This site on a ThiS family protein from Chloroflexota poses a problem of mixed chemistry. Aromatic and aliphatic side chains, many of them on loops, lie among polar groups and exposed backbone, so a binder must cover nonpolar surface without stranding hydrogen-bonding partners.

Target sequence: MSVKVNVHYFLPHLTRDQDIVEVYGNTVDECLEQFISEYPKAREWLFREDGNLSNLVDVRVNLESSEPEGLAKPVKDGDEILLVMMISGG

Starting design, a helical minibinder of 79 residues: SDMRRFADLLLDYFEDEKSKRLVKEVLKSNLSEQDKLAALMLIFQVAVMGEVAKKLAEMYRKKYPKGFKWAEENGVFNQ

Predicted structure:
């Protein structure tokens, strides 16, 4: 089973006609890294140069905020990570 | 800066002249860096999310009032 990465509110043109990308991972970070392995252009939208999540993307797991855990937030099979381009935090 | 980096990403992302022009007009404006960043995000959200963007945009009205007003005056919300 897998984790779903929903890009409908992120970069829908990056994945063309596909709102959901299925990945494997045990944390938000692992799932996003696998997503980036398939769509490398996403890296500069998701991460700052220092390796932290951009404050221009909000990351939710099953609609719950990923804060305060952020990239370390655990995920399990069947979870959905929602990416939303918005000014978050800060 | 985060604002300048985001503007560069948007100029690479958008193919249409209207969106590119709006990004360039934000860069030329007298807005603060934070209001420029908000205006850029509003341009992106409307272009990509359509009507859903209106709900997200209201979150910016109070926190970034000058950037939000710039977007209104420059037709960002007029699809």
């Amino acid at each position: 089973m897998s984790v779903k990465v929903n890009v409908h509110y992120f970069l829908p043109h990056l994945t063309r006609d596909q709102d959901i990308v299925e990945v494997y991972g045990n944390t938000v970070d692992e799932c996003l890294e696998q997503f980036i392995s398939e769509y490398p252009k996403a890296r500069e939208w998701l991460f700052r140069e220092d390796g932290n999540l951009s404050n221009l993307v909000d990351v939710r797991v099953n609609l719950e905020s990923s804060e305060p855990e952020g990239l370390a937030k655990p995920v399990k099979d069947g979870d959905e990570i929602l990416l939303v381009m918005m000014i978050s935090g800060g | 800066s985060d604002m300048r980096r985001f503007a560069d990403l948007l100029l690479d992302y958008f193919e249409d002249e209207k969106s590119k022009r709006l990004v360039k007009e934000v860069l030329k404006s007298n807005l603060s860096e934070q209001d420029k960043l908000a205006a850029l995000m509003l341009i992106f959200q409307v272009a990509v999310m359509g009507e859903v963007a209106k709900k997200l945009a209201e979150m910016y009205r109070k926190k970034y009032p000058k950037g939000f007003k710039w977007a209104e005056e420059n037709g960002v919300f007029n699809q």

All structures, and all verdicts on whether a mutation helps or harms binding, come from computation rather than measurement. Each candidate is built on the current lead and compared with it, and every mutation is in the binder.

## Candidate 1: M59K

M59, in helix 4, packs against target M86. Modeling suggests that, upon M59K, the binder gains affinity for the target. The lysine only grazes M86, so the contacts do not explain the gain, although a charged residue may suit this peripheral position. M59K is carried forward.

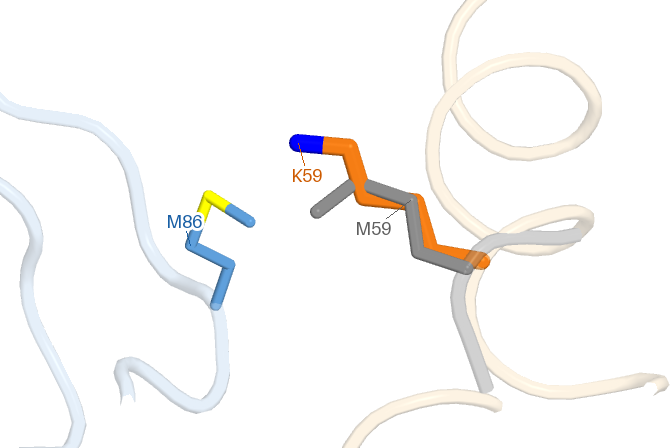
M59K beside target M86, with the old side chain in gray, the new one in orange and target residues in blue. Each close-up shows one of several predicted models, with close polar atoms joined by dashes; the description keeps to bonds found in a majority of the models.

## Candidate 2: Q45Y

Q45, in helix 3, hydrogen-bonds to the backbone of target M85. In the Q45Y variant, the predicted interaction is greatly weakened. No reliable complex emerges, and the bulkier ring may be hard to accommodate among its present neighbors.

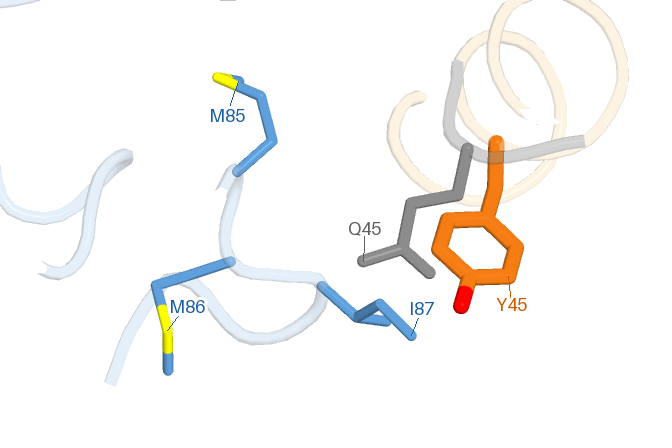
Q45Y with target M85, M86 and I87.

## Candidate 3: D2L/L9T/Y64F

In helix 1, D2 skims target N55 and L9 packs against target E44 and W45, while the loop residue Y64 lightly touches target I87. With these mutations, predicted binding goes down sharply.

L2 now meets target W45 and L56, T9 meets target L11, and F64 rests on I87. However, binder R5 loses its hydrogen bonds to the backbone of target E44 and F47, and binder F6 leaves target L56. Helix 1 appears to shift at a cost, though no single mutation can be blamed.

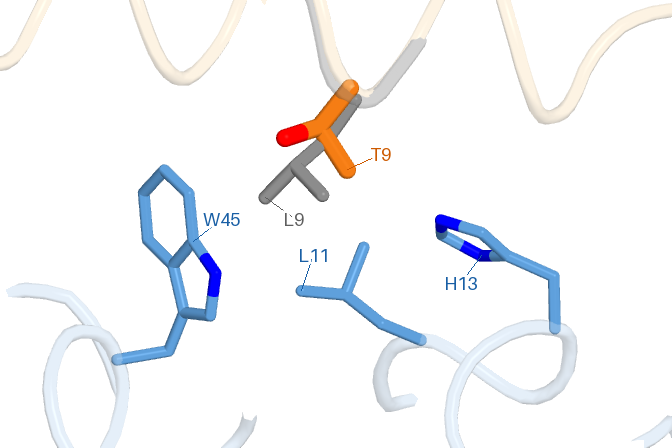
L9T with target L11, H13 and W45, the old binder overlaid on the new pose.

## Candidate 4: R5Q/F6P/V52H

R5 hydrogen-bonds to the backbone of target E44 and F47, F6 packs against target L56 and M85, and the loop residue V52 touches target Y9. The model suggests that R5Q/F6P/V52H leaves affinity far lower than before. The binder cannot be placed with confidence. Proline may distort helix 1, and glutamine lacks arginine's reach and charge, but these effects are not separated.

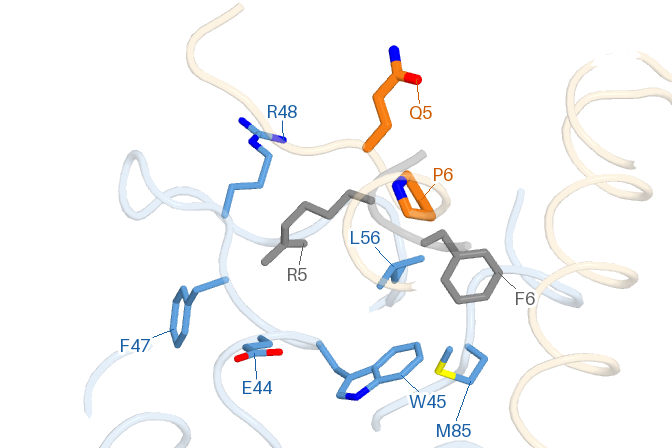
F6P and R5Q with target E44, W45, F47, R48, L56 and M85.

## Candidate 5: Q45Y/M49L/L56E

Q45 bonds to the backbone of target M85, M49 in helix 3 packs against target Y9, and binder L56 in helix 4 brushes target V84. Following these mutations, the binder is predicted to bind more strongly.

Y45 keeps the backbone hydrogen bond and also packs against M85. L49 covers target Y9 and P12, E56 just reaches target M86, and binder V52 gains target H8. Since Q45Y alone is strongly unfavorable in the model, its effect evidently depends on one or both companions, with the shorter leucine perhaps making room for the ring. All three mutations enter the current lead.

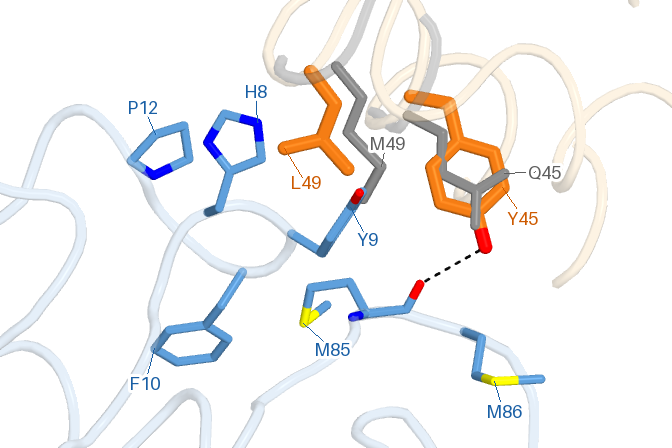
M49L and Q45Y with target H8, Y9, F10, P12, M85 and M86.

## Candidate 6: L9F/L10F/Y60T

L9 lies against target E44 and W45, and L10 against W45. Y60, in helix 4, packs on target I87 and hydrogen-bonds to its backbone. This combination appears highly unfavorable to predicted binding, and its pose is uncertain. The added rings may crowd W45, while threonine may be too short to cover I87.

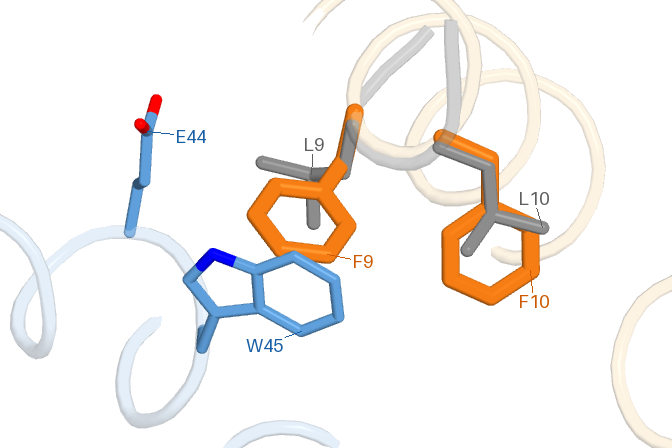
L9F and L10F with target E44 and W45, the variant overlaid on the earlier design's pose.

## Candidate 7: F44Y/V52K/Y60F

F44, in helix 3, packs against target L11, W45 and M85. V52 touches target H8 and Y9, and Y60 packs and hydrogen-bonds at target I87. Modeling suggests that, upon F44Y/V52K/Y60F, the binder loses much of its affinity.

Y44 hydrogen-bonds to target H13 and the backbone of target F10, but leaves L11. K52 finds no stable partner, and F60 packs on I87 without a hydrogen bond. Binder Y13, L37 and M41 lose packing on target W45, I87 and L56, respectively. The new polar contacts apparently fail to repay these losses.

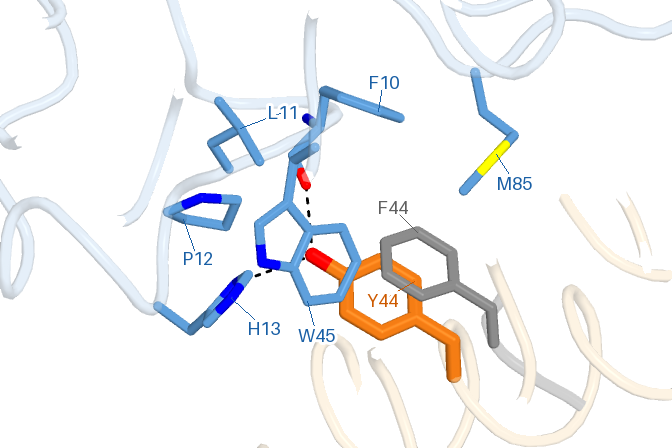
F44Y with target F10, L11, P12, H13, W45 and M85.

## Candidate 8: A38Y

A38, in helix 3, makes only marginal contact with target I87. In the A38Y variant, the modeled interaction is much weaker. Y38 and binder Y45 both pack against I87, but binder L37 loses target L56 and I87, and binder L49 loses target P12. The large ring probably displaces helix 3 from a better fit.

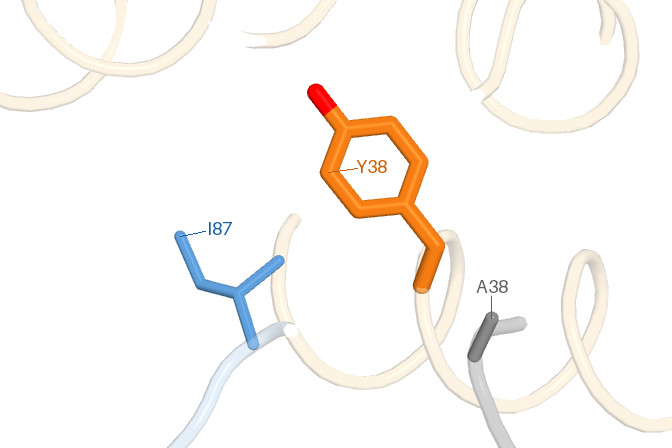
A38Y beside target I87.

## Candidate 9: F44M

F44 sits against target L11, W45 and M85. With F44M, expected binding falls steeply, and no dependable pose is found. Methionine is also nonpolar, so the result suggests that this position needs the shape and rigidity of the phenyl ring.

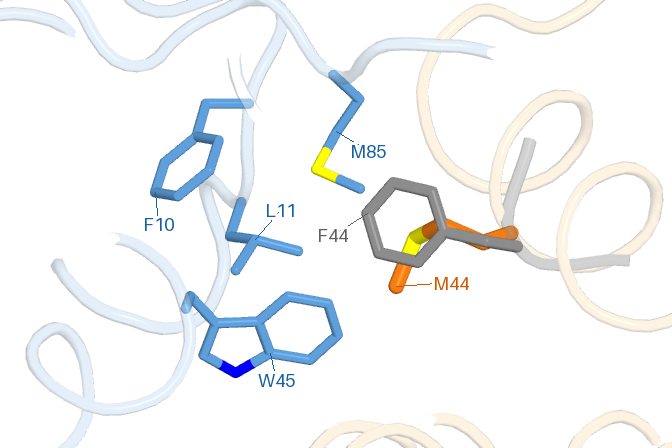
F44M with target F10, L11, W45 and M85.

## Candidate 10: L9F

L9 packs against target E44 and W45. The model suggests that L9F leaves affinity far below that of the current lead, with the binder's placement unresolved. The ring is probably too bulky here, and this mutation could by itself account for the result of candidate 6.

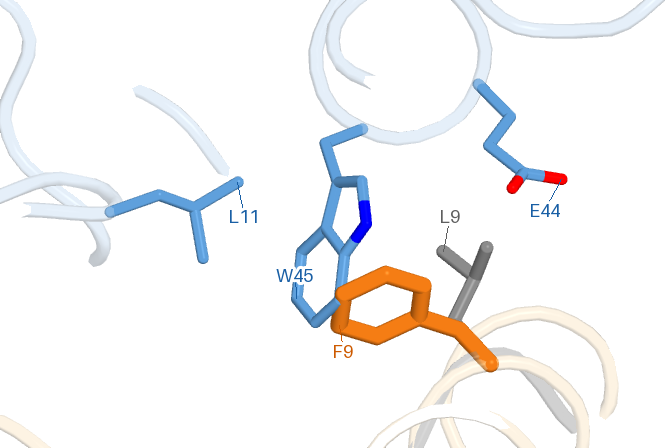
L9F with target L11, E44 and W45, the variant overlaid on the earlier design's pose.

## Candidate 11: Y60F

Y60 covers target I87 and hydrogen-bonds to its backbone. Following Y60F, the binder is predicted to bind far more weakly, and no convincing complex forms. Only the hydroxyl is removed, which suggests that this group helps seat helix 4 in this design. Its loss may also contribute in candidate 7.

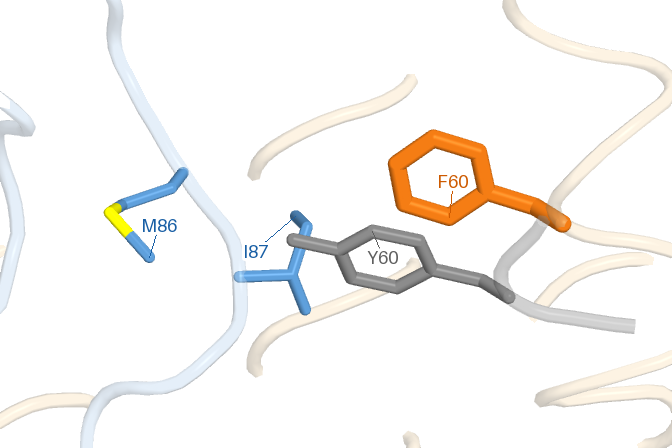
Y60F with target M86 and I87.

## Candidate 12: V48P/V52A/Y60K

V48, in helix 3, grazes target P12 and H13, V52 packs against target H8 and Y9, and Y60 engages target I87. Together, these mutations appear very unfavorable to modeled binding. Without a trustworthy pose the cause is unclear, but proline may disrupt the helix, alanine offers less surface, and lysine removes the phenol ring.

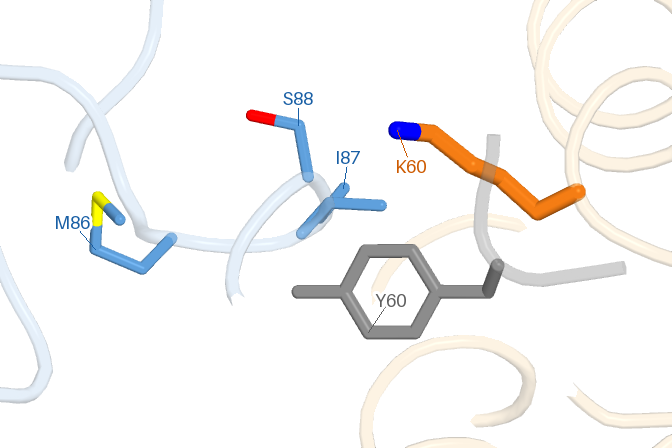
Y60K with target M86, I87 and S88.

## Candidate 13: F6I/A39I/Y60K

F6 packs against target L56 and M85, A39 in helix 3 has no persistent target contact, and Y60 lies on target I87. Modeling suggests that, upon F6I/A39I/Y60K, the binder suffers a large loss of affinity. Its position is poorly defined. Removing aromatic rings from separate parts of the interface is a plausible cause, though their shares are unknown.

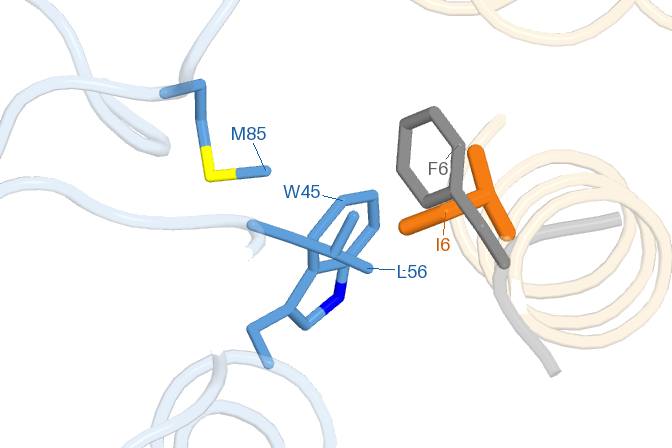
F6I with target W45, L56 and M85.

## Candidate 14: A53S

A53 lies in the loop after helix 3 and makes no lasting contact with the target. In the A53S variant, the predicted interaction is strengthened.

Serine also stays clear of the target, so the effect is presumably indirect, perhaps through the loop's conformation. Binder K63 gains packing on target G90, while binder V52 leaves target H8 and Y9. Y60 loses its hydrogen bond to target I87, so that bond is not required in every background. A53S joins the current lead.

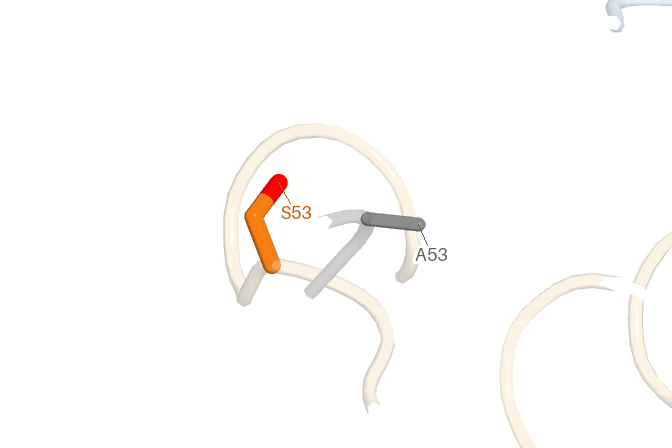
A53S, the old binder overlaid on the new pose, with no target residue near enough to draw.

## Candidate 15: L49P

L49 packs against target Y9 and P12. With L49P, predicted binding drops sharply. Proline gives up both partners and only skims target H8. Binder Y45 gains packing on target M85, and binder V52 on target Y9 and V84, but this apparently cannot offset the lost leucine and the likely distortion of helix 3.

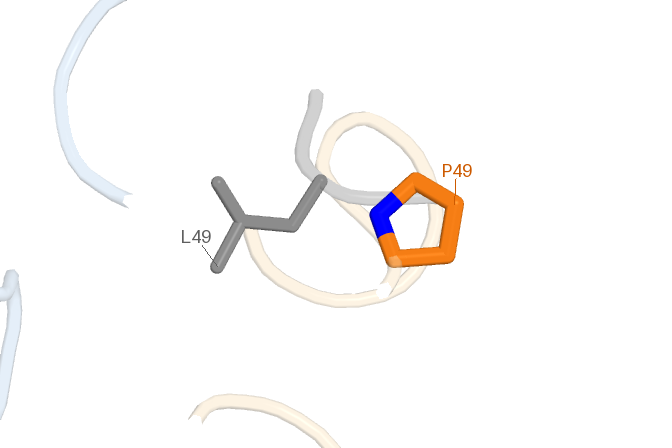
L49P, the old binder overlaid on the new pose, with no target residue near enough to draw.

## Candidate 16: M41V

M41, in helix 3, spans target L56, M85, M86 and I87. The model suggests that M41V leaves affinity much lower than before. Valine retains only I87, and binder L49 and K63 lose their packing on target P12 and G90, respectively. The short, branched side chain probably cannot fill the space that methionine occupies.

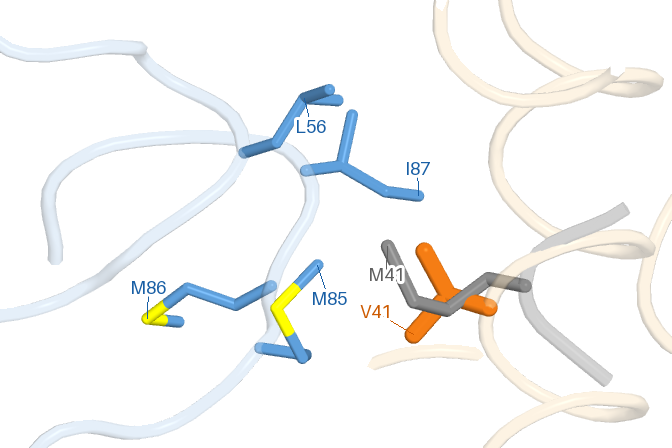
M41V with target L56, M85, M86 and I87.

## What the target wants

The best design carries Q45Y/M49L/A53S/L56E/M59K. It has a confidently modeled interface and is predicted to bind far better than the starting design.

Final sequence: SDMRRFADLLLDYFEDEKSKRLVKEVLKSNLSEQDKLAALMLIFYVAVLGEVSKKEAEKYRKKYPKGFKWAEENGVFNQ

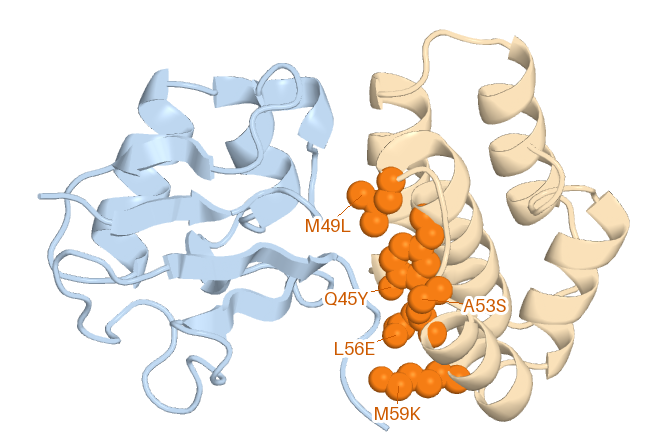
The final complex, with the target in pale blue, the binder in pale orange and side chains that differ from the start as orange spheres.

The predictions favor a closely fitted nonpolar core over target W45, L56, M85, M86 and I87. On the binder, this calls for a long, flexible methionine at 41, phenylalanine at 44 and leucine at 9, supported in the modeled complex by F6, L10, Y13 and L37. Tyrosine is preferred at 60, against target I87, and leucine suits 49, against target Y9 and P12. Tyrosine at 45 is favored only in the company of M49L/L56E.

Around this core, the model places hydrogen bonds to the target's backbone, from binder R5 to E44 and F47, from binder Y45 to M85, and from binder K63 to G89 and G90. At the periphery, lysine at 59 and serine at 53 are favored for reasons the contacts leave open.

The predictions argue against aromatic bulk at binder positions 9 and 38, shortening 41, removing the ring at 44 or the hydroxyl at 60, and placing proline in the interface helices. They also disfavor new contacts that come at the expense of the existing packing.